The target is an endodeoxyribonuclease RusA family protein, possibly a single domain of it: MKIDLIIRGNPPSKSNSYKIITIYGHGSLGKTPALKKYERDFELQVPATYKNQLTAYKWCRIYLAVYFDNNRQDLDNSAKIILDCLQKNEVIKNDRAVKFLSMEKRFDKINPRVEIQIEGIDE

The starting antibody Fv, numbered sequentially along each chain: VH: EVQLVESGGGLVKPGGSLKLSCTASGFPIDKQPISWVRQTPEKRLEWVAFISSDGSNKYYPDTVKGRFTISRDNAENTLYLQMSSLKSEDTAIYYCARVYNNPFSYWGLGTTLTVSS VL: DIQMTQSPSSLSASLGGRVTITCKASQDYGGYLAWYQHKPGKGPRLLIHYDTKLKPGIPSRFSGSGSGRDYSFSISNLEPEDVATYYCLQEFRGFSFGAGTKLELK

This is the structural model for those sequences.
């Protein structure tokens, strides 16, 4: 069983994903407006029929092609955000079910996005 | 070989109920999502129900929501469409099909529902 | 619900020619437009996925384009095997088919 997704938008950098906020005089991490927007836009781009398609499989294999609008961003920071969004939107069960992950950094100033391939496997 | 065989169609009065069946062979239905799609007398294709591979997610268009229920019996390799409160607009040939995110699309031969006074 | 307005309803074209079919969505949506070929006695065959992506094994003379509400599908260098009915399908919010375009050869 294979799922193909294209999620438009530029994944935010690590520095533009979290900010220090103050709670009772102590510093804590909160999400930036950029990360919150990316997460909401991600949610709006997941077809409803893609949810829970892979729950019949023990494991999954994921390939990510991440197209940034510039070449300064780190691929691994964006991969974490993308996997968290896949889990939150019930495309994958959780990141523990990911047996294989491969990732590729690309550049597209006009159409930043992530192209995602997910395959259910039972090995 | 992969086959989908629909059955259970017939003539029903408005407001009536009917249950369609779709039996798969050559593949296990618990590994793939499946849909019911209908072809109207005007030859339009309309999706009417979707069920995820494990049965946990079911989706319907607004035109049938609340009236149609899709289900599966993985042990019998069979998909069902329970239809109630039938209207004349539900007259169609009903197919079970895999039309989404699959390198091959597979349709049955269809079963005909007629809703008429 | 998203409605797909497909045109034209039928086409007649010559071998080696080029045709274009259009689909217009009732509202701007997230993409995931597919193009299907349907021949009598067979199930629909997926040609293009995600607006523009050819499925493996589909000849490059098939192409798709568009965004927002407006999408196009083209066949260049028409061959006899291209005689079929073609449908667009939006797959983002449920499934909505265009009304279909019957392609015939002159």

All structures and effects described here come from computational prediction, and none has been measured.

## Trial 1: heavy K31D

Heavy Lys31, in CDR-H1, forms a salt bridge with target Asp122, hydrogen bonds to the backbone of target Ala56, and rests against target Tyr57, which its own backbone also bonds to. The verdict on K31D is reduced predicted binding.

The variant cannot be placed on the target with confidence. Aspartate would bring a negative charge toward Asp122, so a likely cause is attraction turning into repulsion. The starting design remains the reference, our running best.

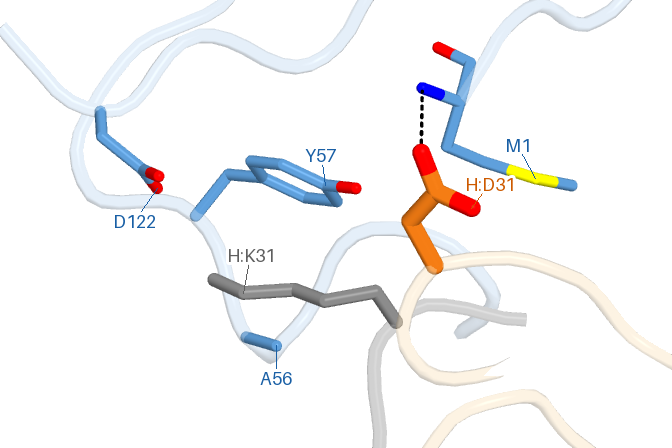
Heavy K31D near target Met1, Ala56, Tyr57 and Asp122, with the old side chain gray, the new one orange and the target's residues blue. Here and below, any dashes link polar atoms that lie close in one sampled model; the text goes by what most predictions agree on, which may be fewer bonds.

## Trial 2: heavy S53P

Heavy Ser53, in CDR-H2, hydrogen bonds to the backbone of target Gln53. In the predictions, S53P appears to boost binding.

Proline gives up that bond and only grazes target Asn52, Gln53 and Ala56, so the contacts do not explain the gain. Its ring restricts the backbone and may hold the loop in a useful shape. S53P joins the reference.

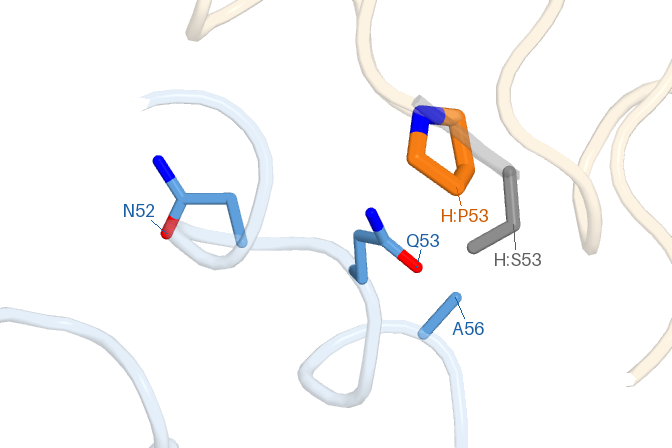
Heavy S53P with target Asn52, Gln53 and Ala56.

## Trial 3: heavy N101S + light E91Y

In the reference, heavy Asn101 in CDR-H3 brushes target Met1 and Lys2, while light Glu91 in CDR-L3 brushes target Pro47 and Thr49. Together, the substitutions improve predicted affinity.

The new contacts are also faint: Ser101 with target Lys2 and Asp4, and Tyr91 with target Pro47 and Tyr50. Nearby, though, heavy Tyr100 gains a backbone-to-backbone hydrogen bond with Lys2, and heavy Asn102 settles against target Tyr50. Light Tyr50 and Phe92 lose their bonds to the target backbone at Asp4 and Ala48, respectively. A better-seated CDR-H3 may outweigh those losses, but neither substitution can take the credit alone. Both are kept.

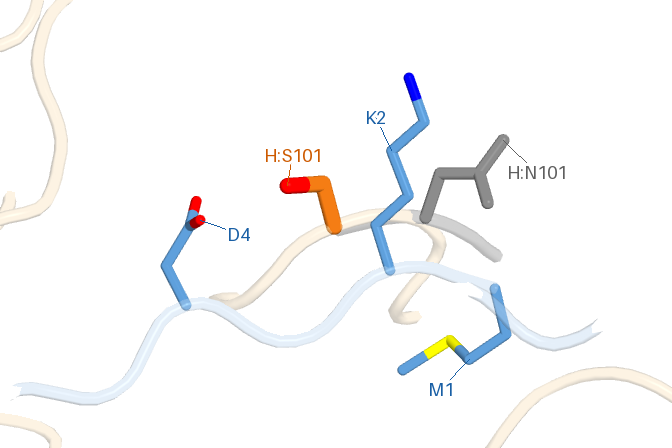
Heavy N101S with target Met1, Lys2 and Asp4.

## Trial 4: heavy K31D + light F92H

Heavy Lys31 still engages target Ala56, Tyr57 and Asp122, and light Phe92, in CDR-L3, lies against target Gln45 and Pro47. The verdict on this pair is sharply reduced predicted binding.

No reliable pose emerges. Since K31D is unfavorable by itself, the result says little about histidine at light 92. Both are dropped.

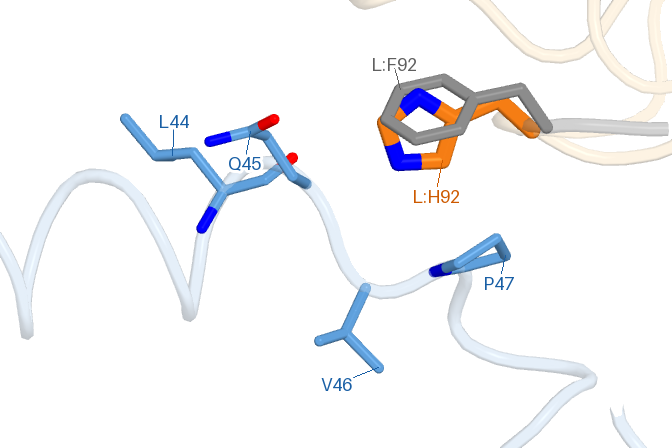
Light F92H with target Leu44, Gln45, Val46 and Pro47.

## Trial 5: heavy P33M + light F92S

Heavy Pro33, in CDR-H1, sits against target Met1 and Gln53, and light Phe92 against target Gln45 and Pro47. In the model, the combination appears to compromise binding.

Met33 keeps proline's partners and adds target Tyr50, while Ser92 only skims target Leu44, Pro47 and Ala48. Heavy Phe50 and Tyr100 gain packing, but heavy Asn57 and Tyr59 lose their bonds to the target backbone at Lys51 and Ala48, and Tyr59 leaves target Thr49. A loosened CDR-H2 may be the cost, and either substitution could be responsible. Neither is kept.

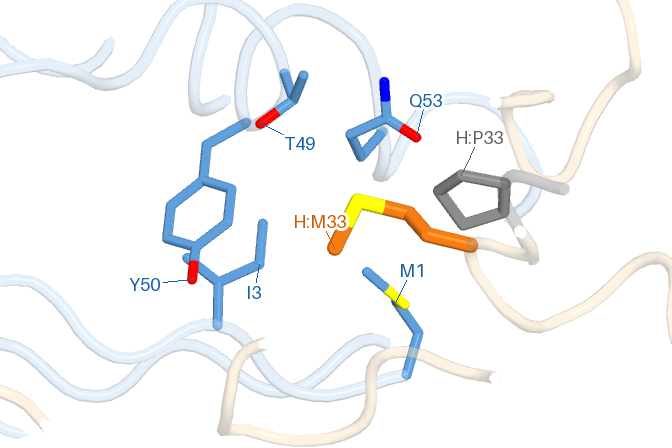
Heavy P33M with target Met1, Ile3, Thr49, Tyr50 and Gln53.

## Trial 6: heavy K31I + heavy N57H

These substitutions replace heavy Lys31, the partner of target Ala56, Tyr57 and Asp122, and heavy Asn57, which bonds from CDR-H2 to the backbone of target Lys51. They greatly weaken predicted affinity.

Ile31 still leans on target Tyr57 but makes neither the salt bridge nor the hydrogen bonds. His57 switches to bonding with and resting against target Asn52. Heavy Tyr100 and Ser101 gain packing, while heavy Asn102 leaves target Tyr50. Although the two effects cannot be separated, the result fits the idea that hydrophobic contact cannot replace lysine's charged tip. The reference stands.

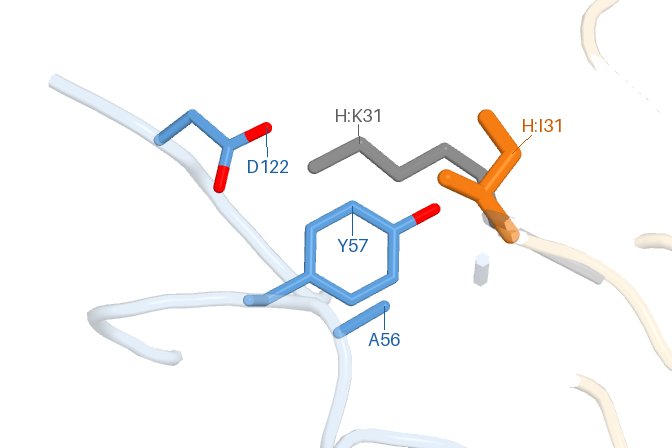
Heavy K31I with target Ala56, Tyr57 and Asp122.

## Trial 7: heavy K31D

K31D now comes alone on the updated reference, where heavy Lys31 has the same contacts with target Ala56, Tyr57 and Asp122. The verdict is a large drop in predicted binding.

Again the pose is uncertain. The gains made elsewhere do not seem to cover for the charge reversal, and lysine stays.

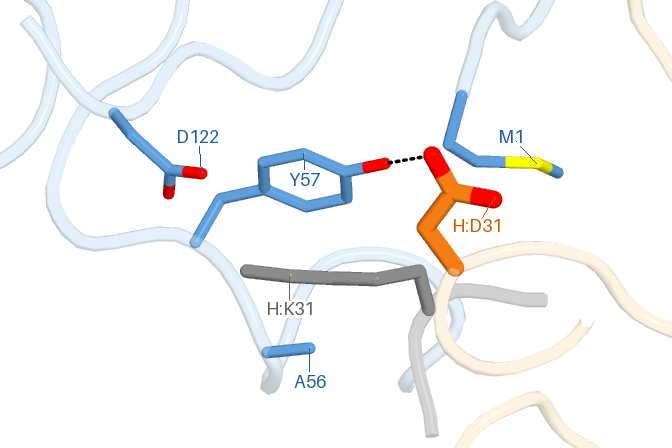
Heavy K31D with target Met1, Ala56, Tyr57 and Asp122.

## Trial 8: heavy N102R

Heavy Asn102, in CDR-H3, nestles against target Tyr50. N102R appears to compromise binding in the prediction.

Arginine finds no lasting partner, and heavy Tyr100 loses its backbone bond with target Lys2, although heavy Phe50, Tyr100 and Ser101 add packing. The long, charged side chain probably fits poorly where the compact asparagine sits. Asn102 is retained.

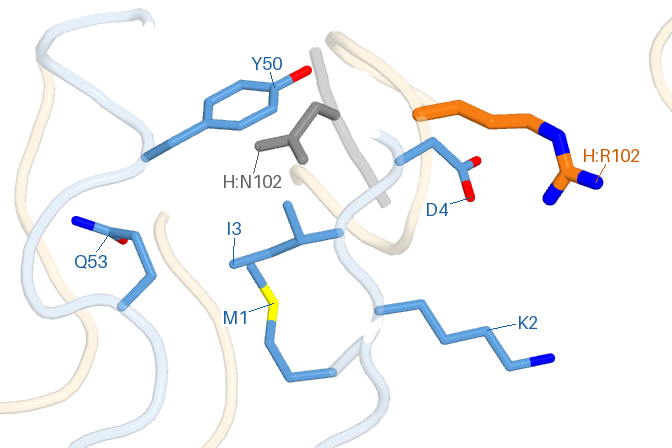
Heavy N102R with target Met1, Lys2, Ile3, Asp4, Tyr50 and Gln53.

## Trial 9: heavy S56P

Heavy Ser56, in CDR-H2, has only glancing contact with target Asn52. S56P weakens the computed affinity for the target.

Proline makes no consistent contact. Heavy Tyr100 gains packing against target Met1, but heavy Asn57 and Tyr59 lose the same contacts as in trial 5. Proline helps at heavy 53, yet here it may force a backbone shape that pulls its neighbors away. The substitution is discarded.

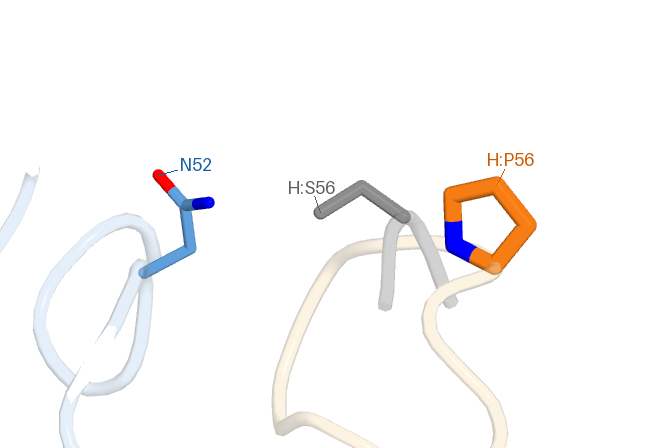
Heavy S56P with target Asn52.

## Trial 10: light G30Y + light G94L

Light Gly30, in CDR-L1, hydrogen bonds through its backbone to target Arg8, while light Gly94, in CDR-L3, has no regular partner. The verdict on the pair is improved predicted binding.

Tyr30 trades the Arg8 bond for packing against target Gln45, and Leu94 just reaches target Thr49. Heavy Tyr59 loses its bond to target Ala48. Replacing glycines adds contact surface and limits loop flexibility, and either effect could account for the gain. Both substitutions enter the reference, with their separate contributions unknown.

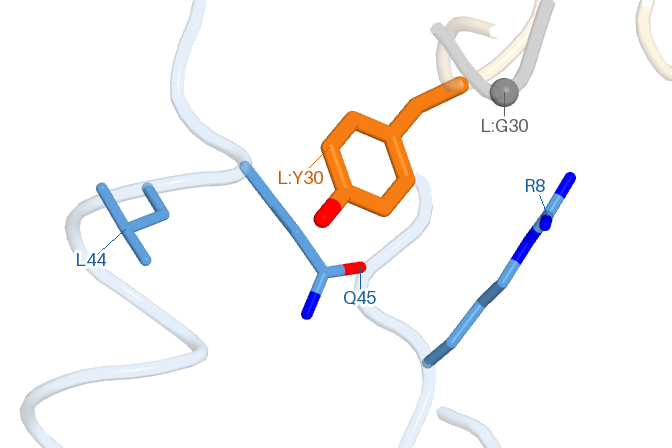
Light G30Y with target Arg8, Leu44 and Gln45.

## Trial 11: light Y91T + light L94S

Light Tyr91 lightly contacts target Pro47 and Tyr50, as light Leu94 does target Thr49. According to the model, these substitutions appear to compromise binding severely.

The complex no longer has a dependable pose. Such faint contacts hardly explain so large a loss, though the bulk of one or both residues may support the shape of CDR-L3. Tyr91 and Leu94 remain.

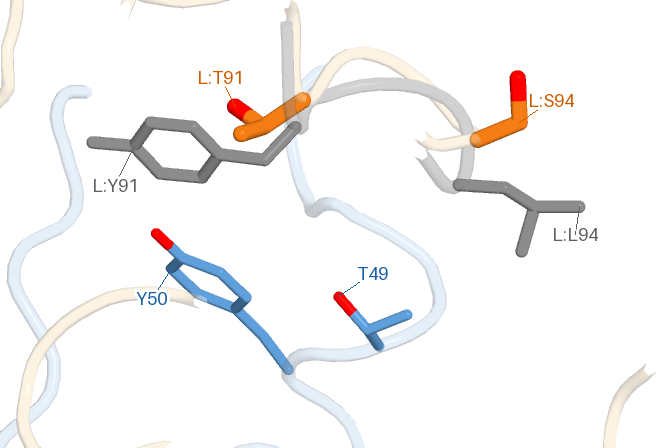
Light Y91T + L94S, laid onto the earlier design's pose, with target Thr49 and Tyr50.

## Trial 12: light F92N

Light Phe92 presses its ring against target Gln45 and Pro47. F92N improves predicted affinity for the target.

Asn92 hydrogen bonds to the backbone of target Leu44 and restores the backbone-to-backbone bond with target Ala48. CDR-L1 adjusts too: light Tyr30 moves from target Gln45 to Leu44, and light Tyr32 leaves target Tyr50 to pack against Gln45 and bond to its backbone. The target's helical backbone here seems to suit a small amide better than a nonpolar ring. The earlier histidine and serine came with other substitutions, so we cannot tell whether any polar residue would do. F92N is carried forward.

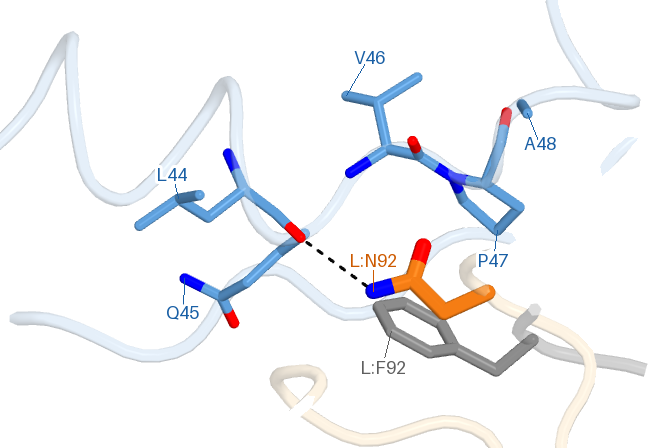
Light F92N with target Leu44, Gln45, Val46, Pro47 and Ala48.

## Trial 13: heavy K31D + light Y32W

Heavy Lys31 holds target Ala56, Tyr57 and Asp122. Light Tyr32, in CDR-L1, bonds to the target backbone at Ile6 and Gln45 and lies against Gln45 and Pro47. The verdict on replacing both is reduced predicted binding.

Asp31 makes only a hydrogen bond to target Tyr57. Trp32 contacts target Leu5, Pro47 and Tyr50 and keeps the Gln45 bond, but not the one to Ile6. Heavy Pro53 and Ser101 also lose their hold on target Gln53 and Lys2, respectively. Both substitutions remove polar contacts, so both may contribute. Neither is adopted.

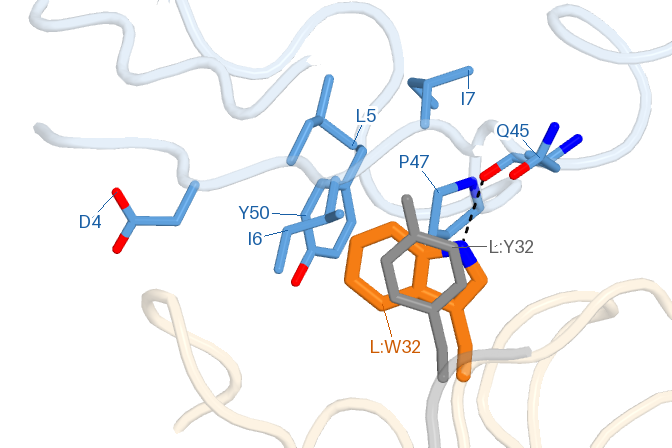
Light Y32W with target Asp4, Leu5, Ile6, Ile7, Gln45, Pro47 and Tyr50.

## Trial 14: light Y32W

Here the only residue replaced is light Tyr32, which links target Ile6 with Gln45 and Pro47. Alone, Y32W appears to compromise modelled binding heavily.

Tryptophan packs broadly, against target Leu5, Gln45, Pro47 and Tyr50, and keeps the Gln45 bond, yet the Ile6 bond is again missing. Heavy Lys31 loses its backbone bond to target Tyr57, and light Tyr50 lifts away from target Asp4. Extra aromatic surface probably cannot make up for tyrosine's hydroxyl. The contacts do not explain why the loss is milder alongside K31D. Tyr32 stays.

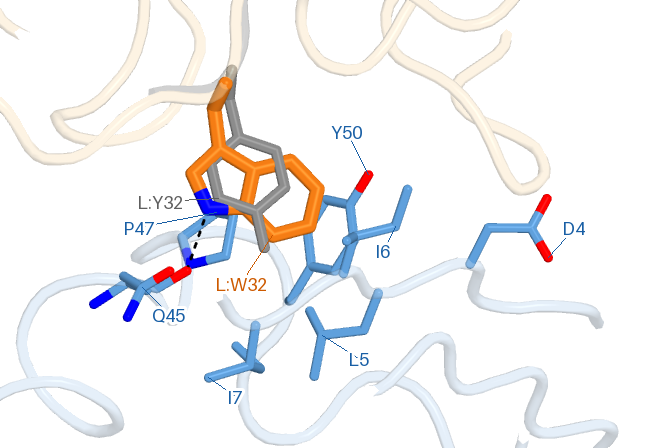
Light Y32W with target Asp4, Leu5, Ile6, Ile7, Gln45, Pro47 and Tyr50.

## Trial 15: light Y32W + light K53R

Light Tyr32, with its bonds to target Ile6 and Gln45, is replaced along with light Lys53 in CDR-L2, which rests on Ile6 and forms a salt bridge with target Glu115. The pair weakens predicted affinity.

Trp32 once more lacks the Ile6 bond. Arg53 preserves lysine's contacts but comes close to the like charge of target Arg113. Heavy Lys31 loses its backbone bond to target Tyr57, and heavy Tyr59 leaves target Thr49. The drop is smaller than with Y32W alone, so tryptophan is the likelier cause, and arginine may even soften it. The reference is unchanged.

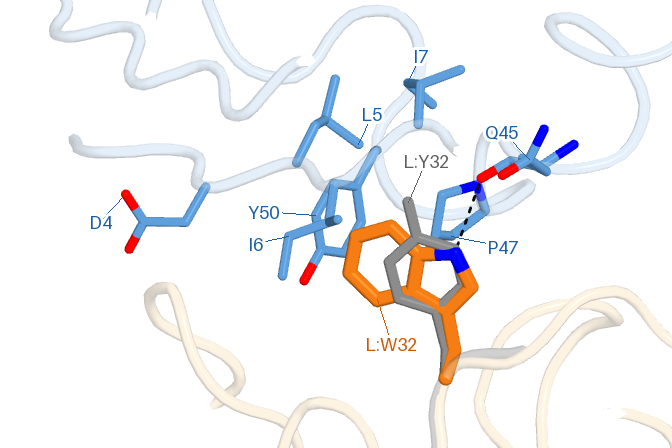
Light Y32W with target Asp4, Leu5, Ile6, Ile7, Gln45, Pro47 and Tyr50.

## Trial 16: heavy S52N

Heavy Ser52, in CDR-H2, is in marginal contact with target Gln53. The verdict on S52N is essentially unchanged predicted binding.

The new asparagine bonds to the backbone of target Asn52, and heavy Asn57 also gains a bond to that residue, but light Lys53 loses its salt bridge with target Glu115. These changes may simply cancel. S52N is not carried forward.

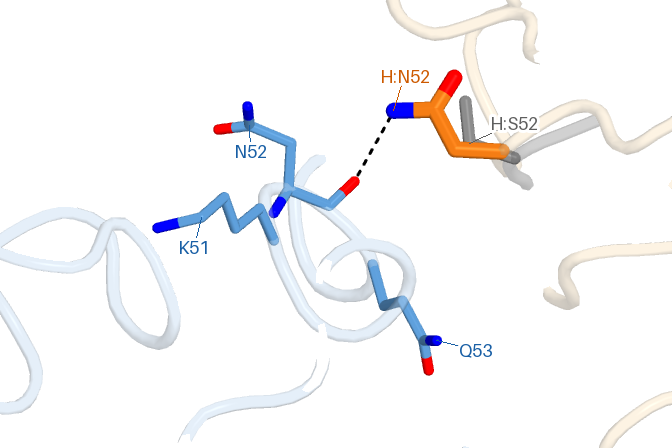
Heavy S52N with target Lys51, Asn52 and Gln53.

## What the predictions favor

The best design is the reference from trial 12, carrying heavy S53P + N101S and light G30Y + E91Y + F92N + G94L. Its interface is modelled with confidence, and it is predicted to bind far better than the starting design.

Its sequence: VH: EVQLVESGGGLVKPGGSLKLSCTASGFPIDKQPISWVRQTPEKRLEWVAFISPDGSNKYYPDTVKGRFTISRDNAENTLYLQMSSLKSEDTAIYYCARVYSNPFSYWGLGTTLTVSS VL: DIQMTQSPSSLSASLGGRVTITCKASQDYYGYLAWYQHKPGKGPRLLIHYDTKLKPGIPSRFSGSGSGRDYSFSISNLEPEDVATYYCLQYNRLFSFGAGTKLELK

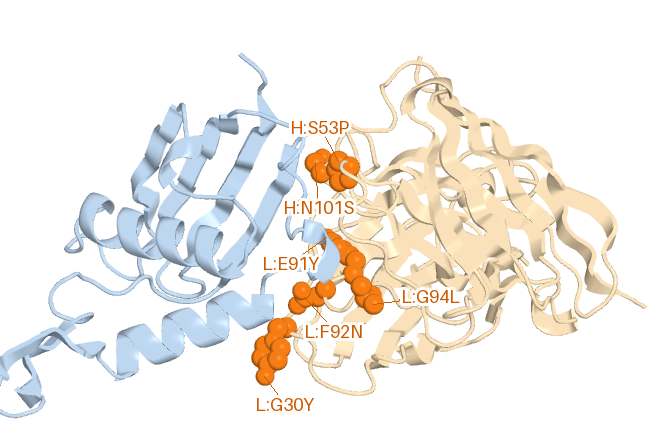
The whole final complex, with the target pale blue, the binder pale orange and the side chains that differ from the start as orange spheres.

The predictions favor complementary charges. Lysine at heavy 31, reaching target Asp122, Ala56 and Tyr57, has the strongest support. Light Asp51 and Lys53 also pair with target Arg8 and Glu115, though neither is tested alone.

They also favor side chains that hydrogen bond to the target's exposed backbone: tyrosine at light 32 for Ile6 and Gln45, and asparagine at light 92 for Leu44. Light Tyr50, light Arg93 and heavy Ser101 add bonds to the target backbone at Asp4, Leu44 and Lys2. Around these, rings supply packing, with heavy Pro33 and Tyr100 against target Met1, and heavy Phe50, heavy Tyr59 and light Phe95 against target Thr49. Proline suits heavy 53 and a compact residue suits heavy 102, while bulky side chains at light 30, 91 and 94 are supported only in combinations.

The substitutions to avoid, on these predictions, are aspartate at heavy 31, tryptophan at light 32, arginine at heavy 102 and proline at heavy 56, along with shrinking light 91 and 94 together.